# Mutating a minibinder against a Pseudodesulfovibrio Hpt protein

The target is an Hpt protein from Pseudodesulfovibrio.

Target sequence: MKEQIFDSQRFLQSLADDMELARELLAAFLEDSPERNKSLAEALQAGDIDAASRLAHSLKGMCGVIRAERLVNLALNMEQAAKNNDLEKTKKLFEDFDANLTKAHEEIHTFVED

Starting binder sequence: SPNVDLKKLNVSEEDVEELERAVEDFNLGDMIAYARKLRKRGETSKKIGEFYKQVMAFPGFRIADLIANRVVKYIEAD

Folding the sequences together gives this model.
């Protein structure tokens, strides 16, 4: 059973096997996504649902670039919950998103070190 | 996308929607194909790059810059 978050084959295929771009995008994701994720956590703690919606939208785009489908779906669901002003649902989805983002980072680090 | 300057970039709302779908799927080949279409309309590589950066800003500026600059490199190699 496949439990991976980062599907490197789909990612490379989406880039037509452009390895230079692939490495640059993964490096940017590893650098930028932790800061965006931290901002989302802070917005949720502050009850700032509008900021949470914008940050979930941005994380959805970042995760889509690396073809991390589960993260994209979680971010989309967070964005939708935030737009519906459902802070508690958004926070619950964030718990899942945060855990899966951590796993994706581990998988990406392993991939780029190979 | 509300941050795209349609008049400055000489693009339509349909152009924005089409690129947004390609960005949502994150398919480089489709992005290059669409950039070639814009170039055939007479758009400069500079305007095409700026358009792509504005549409893709929601993933983050570094990511948008990397993709847009790479797309421009592909069409300039034509």
């Amino acid at each position: 059973m496949k439990e991976q978050i980062f599907d490197s084959q789909r990612f490379l295929q989406s880039l037509a096997d452009d390895m230079e771009l692939a490495r640059e995008l993964l490096a940017a994701f590893l650098e930028d996504s932790p800061e965006r994720n931290k901002s989302l956590a802070e917005a949720l703690q502050a009850g700032d649902i509008d900021a949470a919606s914008r940050l979930a939208h941005s994380l959805k785009g970042m995760c889509g670039v690396i073809r991390a489908e589960r993260l994209v779906n979680l971010a989309l669901n967070m964005e939708q919950a935030a737009k519906n002003n459902d802070l508690e649902k958004t926070k619950k989805l964030f718990e899942d998103f945060d855990a899966n983002l951590t796993k994706a980072h581990e998988e990406i680090h392993t991939f780029v070190e190979d | 996308s509300p941050n795209v300057d349609l008049k400055k970039l000489n693009v339509s709302e349909e152009d924005v929607e089409e690129l947004e779908r390609a960005v949502e799927d994150f398919n480089l080949g489709d992005m290059i194909a669409y950039a070639r279409k814009l170039r055939k309309r007479g758009e400069t590589s500079k305007k095409i790059g700026e358009f792509y950066k504005q549409v893709m800003a929601f993933p983050g500026f570094r990511i948008a810059d990397l993709i847009a600059n790479r797309v421009v490199k592909y069409i300039e190699a034509d």

All structures and binding effects described here come from computation rather than measurement.

## Design 1: L66Y and Y74K

In the starting binder, Leu66 rests against the target's Glu24 and Leu25, and Tyr74 hydrogen-bonds to the target's Asp18. What is the expected binding outcome of L66Y with Y74K?

Probably much weaker binding, so the starting design remains the current lead. Tyr66 keeps Glu24 but loses Leu25, and Lys74 finds no stable partner. Farther away, binder Phe58 lets go of target His57 and Ser58. Some new contacts form, suggesting a rearranged and poorer fit, but neither mutation can be blamed individually.

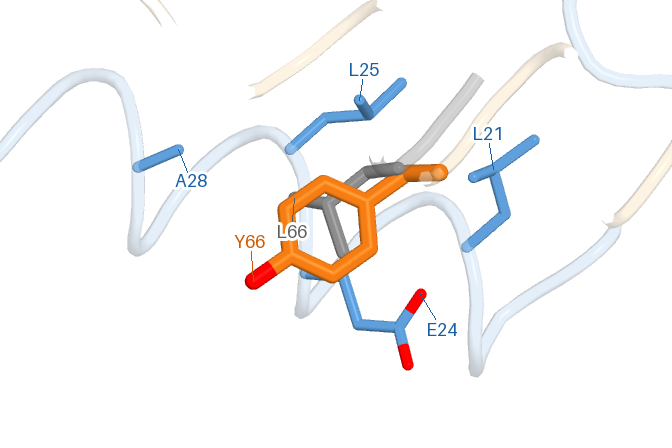
L66Y, with the old side chain in gray, the new one in orange, and target residues Leu21, Glu24, Leu25 and Ala28 in blue. Each close-up shows one of several predicted models, with close polar atoms joined by dashes; the discussion ignores those that don't recur across predictions.

## Design 2: R70I

Arg70, in the binder's fourth helix, forms salt bridges with target Asp18 and Glu20 and lies against Leu21. Would the R70I variant outcompete the current lead?

No, it is predicted to lose by a wide margin. Ile70 touches target Leu21 and Leu25 but cannot pair with the acids. The binder shifts, and its Leu28 loses a backbone hydrogen bond to target Ser14 along with packing against Leu15 and Leu21. That wider disturbance may matter more than the missing charge.

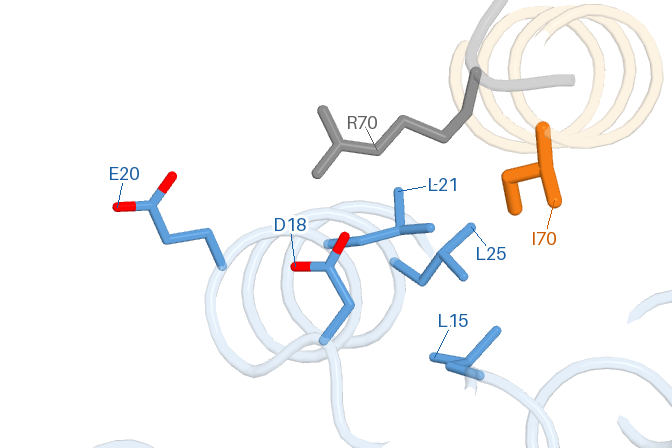
R70I beside target Leu15, Asp18, Glu20, Leu21 and Leu25.

## Design 3: P59L and L66I

Pro59, in the binder's third helix, sits on target Gly61 and Met62, while binder Leu66 meets Glu24 and Leu25. Is P59L with L66I harmful or helpful to the complex?

Helpful, according to the prediction, and this design becomes the current lead. Leu59 covers target Gly61 and Val65 and makes a backbone hydrogen bond with Arg36, although binder Ile63 and Ile67 lose touch with Val65. Ile66 keeps its predecessor's partners. Leucine may fill the space over the target's glycine better than proline does, but the two mutations are not tested separately.

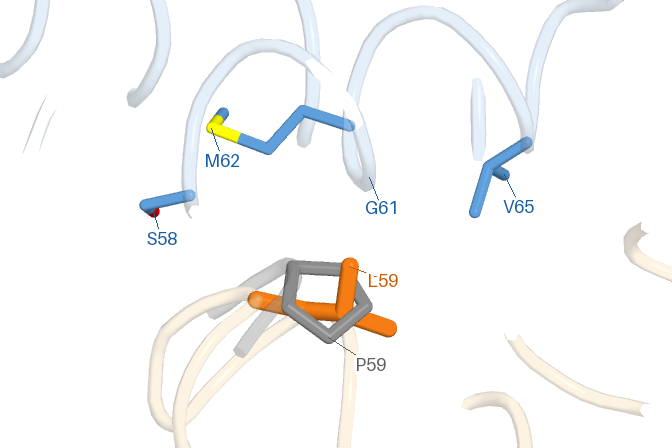
P59L beside target Ser58, Gly61, Met62 and Val65.

## Design 4: M31A

Met31, in the binder's second helix, has no lasting contact with the target. How does M31A rate as a modification to binding?

Most likely neutral, and the current lead stays. Ala31 is no more engaged than methionine, which probably explains the tolerance. Binder Ile67 regains target Val65 without evident benefit.

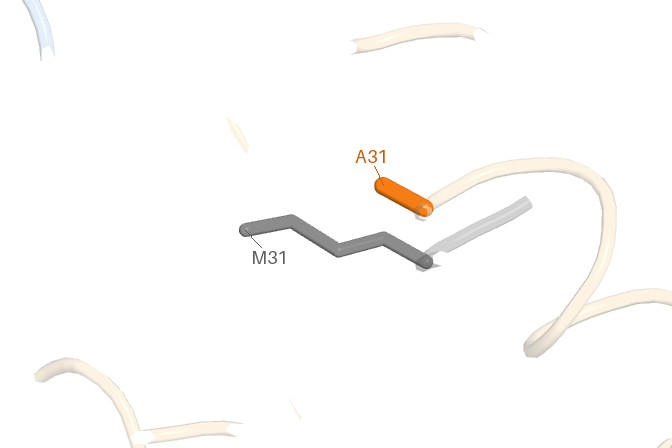
M31A, with no target residue near enough to draw.

## Design 5: F26R and G60W

In the current lead, the loop residue Phe26 nestles against target Leu15 and Val65 and makes a backbone hydrogen bond with Arg67. Gly60, in another binder loop, grazes target Arg36. If the binder acquires F26R and G60W, which way would binding move?

Sharply downward, the prediction says, and the pair is dropped. The binder cannot be placed reliably on the target, so there are no new contacts to interpret. A charge on a hydrophobic patch could be responsible, as could a bulky ring replacing a flexible glycine.

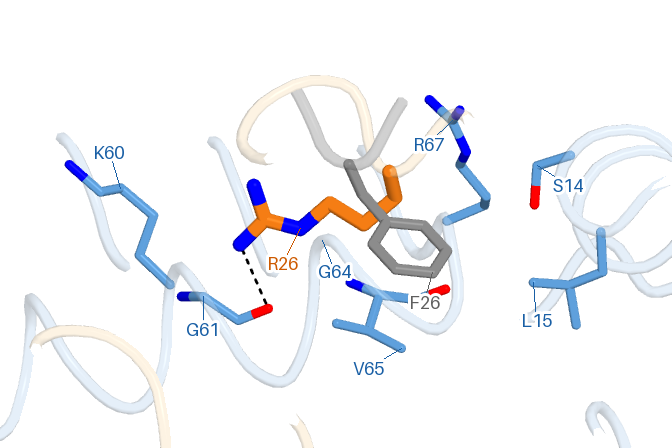
F26R with target residues including Ser14, Leu15, Val65 and Arg67.

## Design 6: L59Y and K73M

Binder Leu59 contacts target Gly61, Val65 and Arg36, while binder Lys73 only brushes Glu20. True or false: compared with the current lead, L59Y with K73M changes binding very little?

False; predicted binding deteriorates, and neither mutation is kept. Tyr59 still covers Gly61 and Val65 but lacks the backbone hydrogen bond with Arg36, and Met73 has no regular partner. The larger ring may fit less well, though removing a positive charge near Glu20 could also contribute.

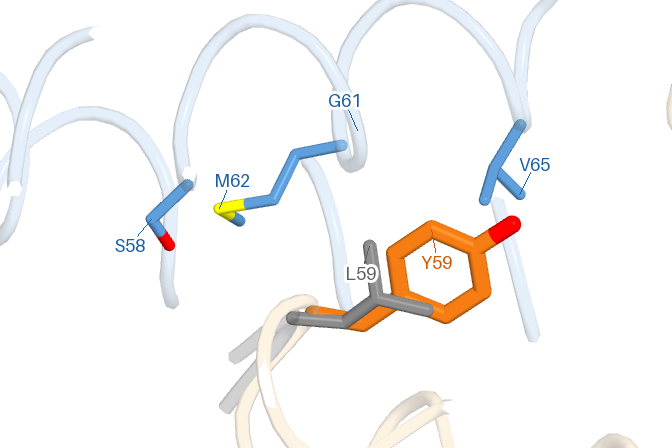
L59Y beside target Ser58, Gly61, Met62 and Val65.

## Design 7: R62K and K73E

Arg62, in the binder's fourth helix, lies along target Ala28 and forms salt bridges with Glu31 and Asp32. Binder Lys73 skims target Glu20. What is the expected binding outcome of R62K with K73E?

Probably unchanged binding, so the current lead stands. Lys62 retains Ala28 and the Glu31 salt bridge but not Asp32, and Glu73 makes no stable contact. The bond between binder Leu59 and target Arg36 disappears here too, so its loss alone is unlikely to explain Design 6.

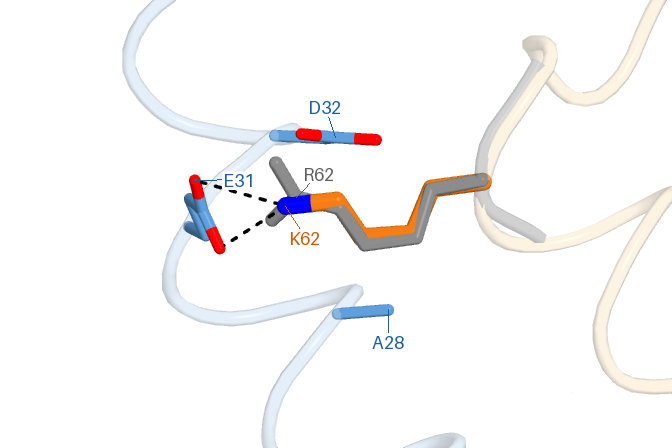
R62K beside target Ala28, Glu31 and Asp32.

## Design 8: F61K and I66L

In the binder's fourth helix, Phe61 has no consistent target contact, and Ile66 leans on target Glu24 and Leu25. Would a variant with F61K and I66L outcompete the current lead?

Yes, it is predicted to, and it becomes the current lead. The restored Leu66 has the same partners, and Lys61 does not engage the target. Binder Asp25 trades its backbone hydrogen bond with target Arg67 for a salt bridge, and binder Ile67 regains Val65. Lysine may suit the acidic target surface nearby, and leucine generally favors helices more than isoleucine does, but the credit cannot be divided.

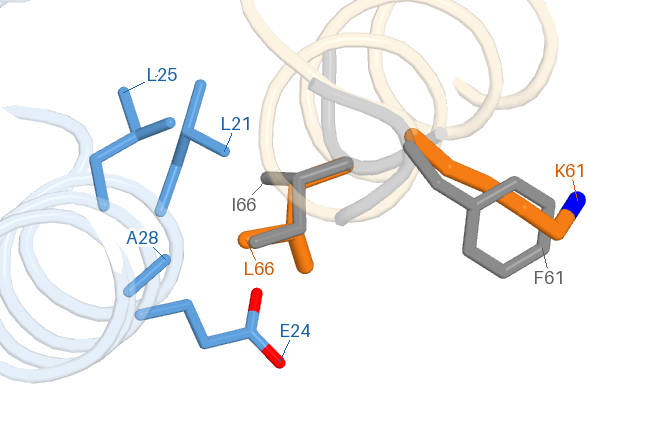
I66L and F61K with target Leu21, Glu24, Leu25 and Ala28.

## Design 9: F26W and R70M

Binder Phe26 contacts target Leu15, Val65 and Arg67, while binder Arg70 pairs with Asp18 and Glu20 and touches Leu21. Is F26W with R70M harmful or helpful to the complex?

Harmful, as modelled, and the pair is set aside. Trp26 leaves Leu15 and spreads over target Gly61, Gly64, Val65 and Arg67. Met70 keeps only Leu21. Binder Asp25 loses its salt bridge, and binder Leu28 loses target Ser14 and Leu21, as in Design 2. Dislodging Leu28 is a plausible cause, and either mutation could trigger it.

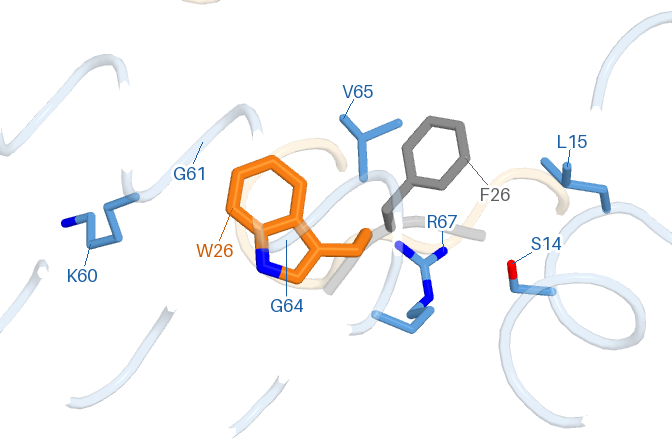
F26W with target residues including Leu15, Gly61, Gly64, Val65 and Arg67.

## Design 10: A22L

Ala22 sits in the binder's first helix and makes no sustained contact with the target. How does A22L rate as a modification to binding?

It is predicted to be beneficial, and the design becomes the current lead. Leu22 has no stable target partner either, so the contacts do not explain the gain. A larger hydrophobic side chain might steady the binder near the loop carrying its Asp25 and Phe26.

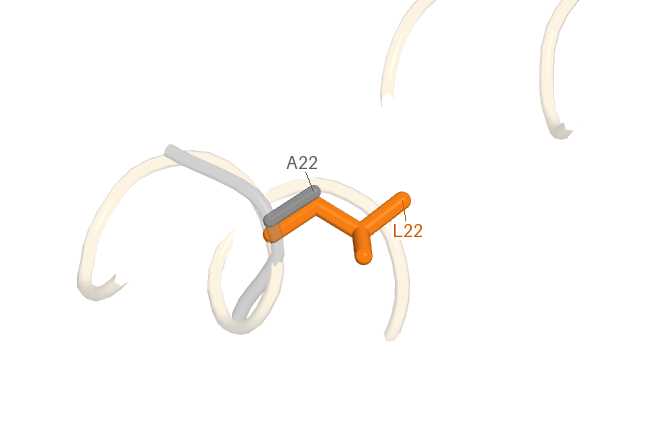
A22L, with no target residue close enough to show.

## Design 11: D25N and R62P

Binder Asp25 forms a salt bridge with target Arg67. Binder Arg62 now touches target Ala28 and pairs with Glu31. If the current lead acquires D25N and R62P, which way would binding move?

Probably nowhere; it is predicted to stay flat, and the pair is not adopted. Asn25 hydrogen-bonds to Arg67, while Pro62 only grazes target Ala28 and Asp32. The salt bridges appear dispensable, and proline may be tolerated because position 62 lies near the start of its helix.

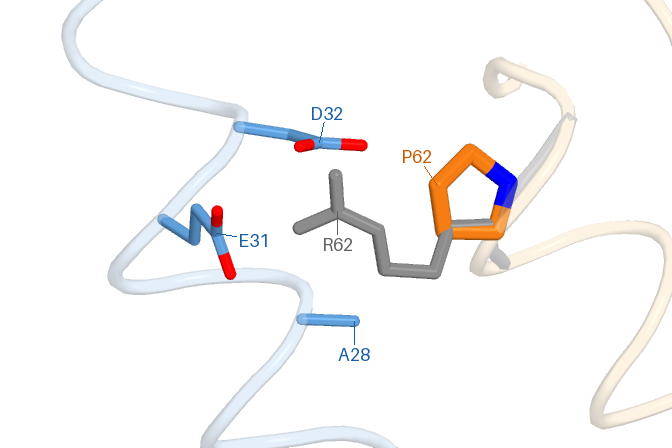
R62P beside target Ala28, Glu31 and Asp32.

## Design 12: N27S

The binder's loop residue Asn27 makes glancing contact with target Ser14 and Arg67. True or false: N27S changes binding very little?

True, by the prediction, and the current lead holds. Ser27 brushes the same residues. One small polar side chain replaces another at a position that seems to contribute little.

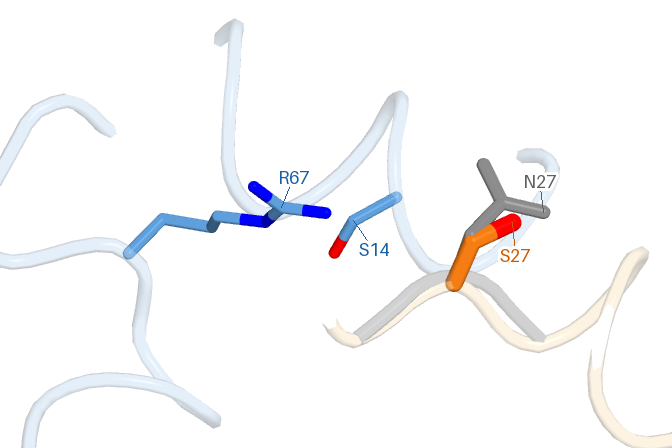
N27S beside target Ser14 and Arg67.

## Design 13: R62M

Binder Arg62 rests on target Ala28 and pairs its charge with Glu31. What is the expected binding outcome of R62M?

Probably unchanged binding, so arginine stays. Met62 lies along target Ala28, Glu31 and Asp32, and binder Leu59 loses its bond with Arg36. Either the packing compensates, or the salt bridge is worth little to begin with, which would also fit the proline result.

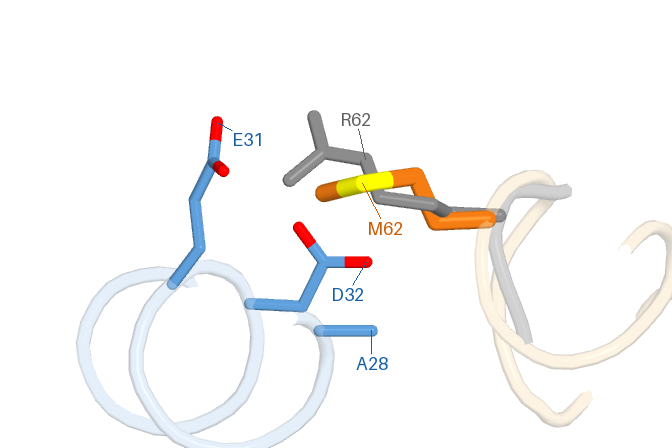
R62M beside target Ala28, Glu31 and Asp32.

## Design 14: S12T and A77S

Neither Ser12, in a binder loop, nor Ala77, at the end of its fourth helix, steadily touches the target. Would a variant with S12T and A77S outcompete the current lead?

Plausibly not; they look evenly matched in the prediction, and nothing is carried forward. Thr12 and Ser77 also stay out of the interface, where such mild changes presumably matter little.

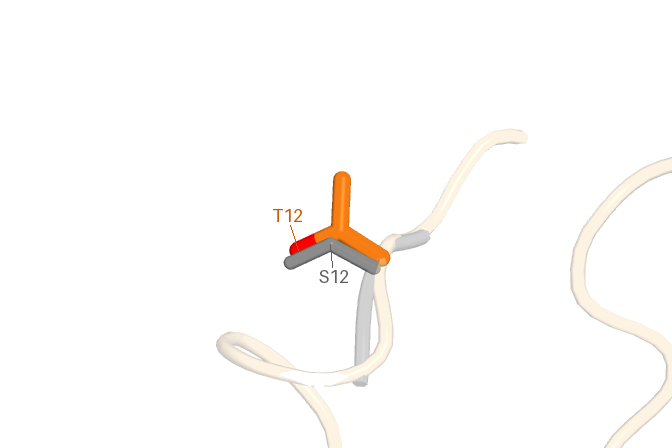
S12T, with no target residue within drawing distance.

## Design 15: N27L

Binder Asn27 only just reaches target Ser14 and Arg67. Is N27L harmful or helpful to the complex?

Neither; the computed effect is roughly neutral, and asparagine remains. Leu27 settles against Ser14, while binder Phe26 loses target Val65. These changes may cancel, or both may be too small to matter.

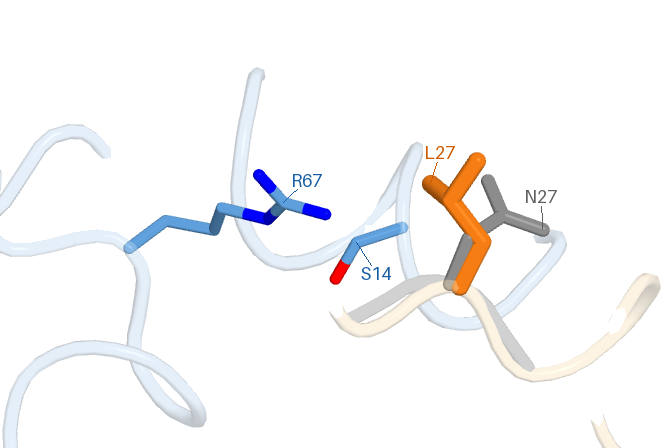
N27L beside target Ser14 and Arg67.

## Design 16: R62L and L66R

Binder Arg62 contacts target Ala28 and Glu31. One helical turn along, Leu66 contacts target Glu24 and Leu25. How does R62L with L66R rate as a modification to binding?

Neutral is the prediction, and the current lead is retained. Leu62 meets target Ala28, Glu31 and Asp32, while Arg66 keeps only Glu24. Binder Ile63 gains target Val65, and binder Leu59 loses its bond with Arg36. Since Arg66 gives up Leu25 without a net penalty, that loss alone probably does not explain Design 1.

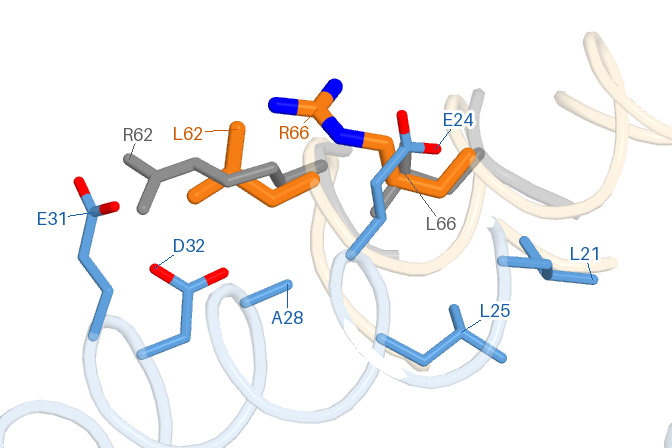
R62L and L66R with target Leu21, Glu24, Leu25, Ala28, Glu31 and Asp32.

## Design 17: I67T and R70S

Binder Ile67 presses on target Leu25 and Val65, and binder Arg70 bridges to Asp18 and Glu20 while touching Leu21. If the current lead acquires I67T and R70S, which way would binding move?

It is expected to stay level, and the current lead is unchanged. Thr67 merely skims Leu25, and Ser70 keeps only Leu21. Among other adjustments, binder Phe26 loses target Leu15, while binder Ile63 picks up Leu25, perhaps compensating. Binder Leu28 holds its contacts, unlike in Designs 2 and 9. Losing the Arg70 salt bridges may therefore be tolerable when Leu28 stays seated.

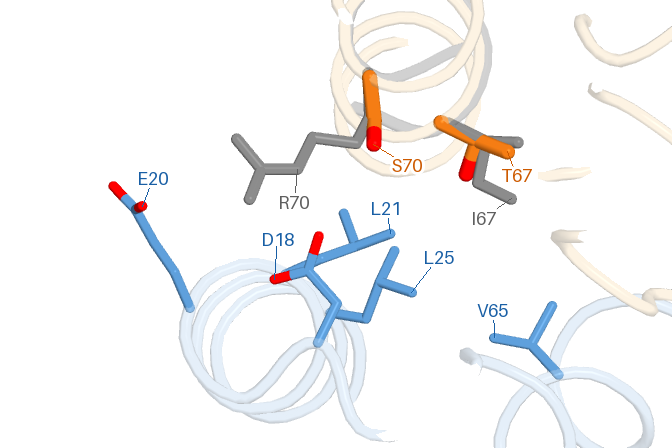
R70S and I67T with target Asp18, Glu20, Leu21, Leu25 and Val65.

## Design 18: R41K and R62K

Arg41, in the binder's second helix, has no regular target partner, whereas its Arg62 contacts target Ala28 and Glu31. True or false: R41K with R62K changes binding very little?

True; modelled binding is about the same, and the pair is not kept. Lys41 stays uninvolved, and Lys62 reproduces arginine's packing and salt bridge, as suits a conservative exchange. Binder Leu59 again loses its bond with target Arg36 at no apparent cost.

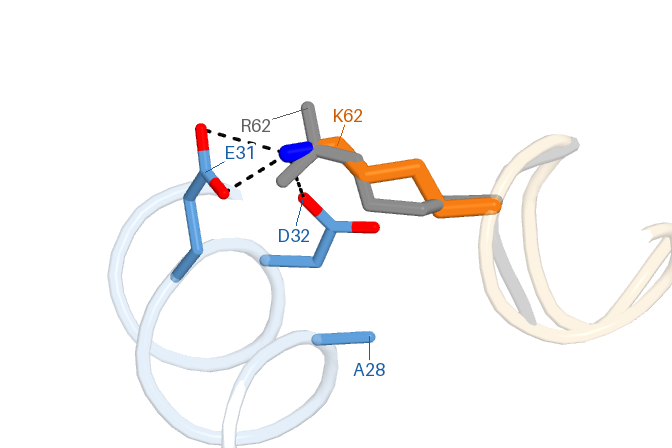
R62K beside target Ala28, Glu31 and Asp32.

## Design 19: D25N and N27D

Binder Asp25 pairs with target Arg67, and binder Asn27 lightly touches Ser14 and Arg67. What is the expected binding outcome of D25N with N27D?

Probably unchanged binding, leaving the current lead in place. Asn25 only grazes Arg67, Asp27 brushes target Gln13, Ser14 and Arg67, and binder Phe26 loses Val65. As in Design 11, the salt bridge at position 25 seems optional.

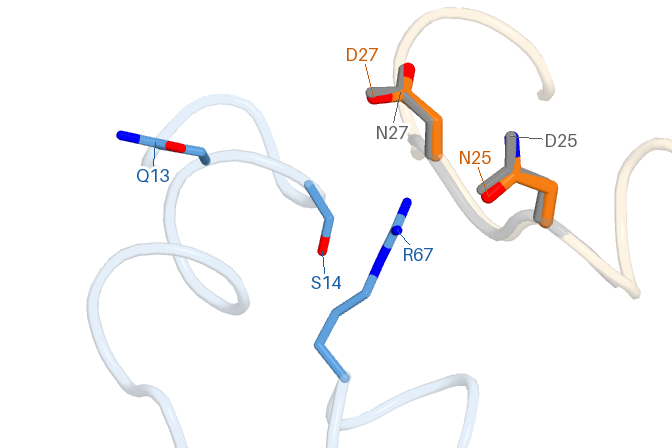
N27D and D25N with target Gln13, Ser14 and Arg67.

## The best design overall

Design 10 is the best of the series and is predicted to bind far better than the starting binder. It carries A22L, P59L and F61K, with position 66 back at its original leucine.

Final binder sequence: SPNVDLKKLNVSEEDVEELERLVEDFNLGDMIAYARKLRKRGETSKKIGEFYKQVMAFLGKRIADLIANRVVKYIEAD

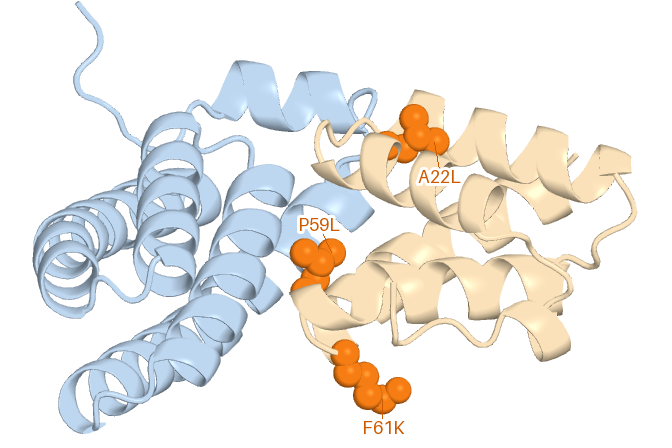
The whole final complex, with the target in pale blue, the binder in pale orange, and side chains that differ from the start as orange spheres.

## What this target wants from a binder

The predictions favor hydrophobic coverage of the target's helices. Binder Phe26 and Leu28 cover target Leu15, Leu21 and Val65, with Leu28 also bonded backbone to backbone with Ser14. Binder Phe58 and Leu59 sit over target Gly61, while binder Ile63, Leu66 and Ile67 together cover Met62, Glu24, Leu25 and Val65. Leucine is the favored choice at binder position 59 and lysine at 61, though each arrives with a second mutation. Leu22 helps on its own, without steady target contact.

Polar contacts look more negotiable. Binder position 62 accepts charged or hydrophobic side chains and even proline, position 25 accepts asparagine, and position 27 is permissive. Binder Arg70 and Tyr74 remain the safer choices near target Asp18 and Glu20, although Ser70 is tolerated alongside Thr67.

The predictions disfavor isoleucine at binder position 70 and changes that unseat Leu28 or Phe58. Arginine or tryptophan at 26, tyrosine at 59 or 66, tryptophan at 60, methionine at 70 or 73, and lysine at 74 also call for caution, though the evidence against each comes only from paired mutations.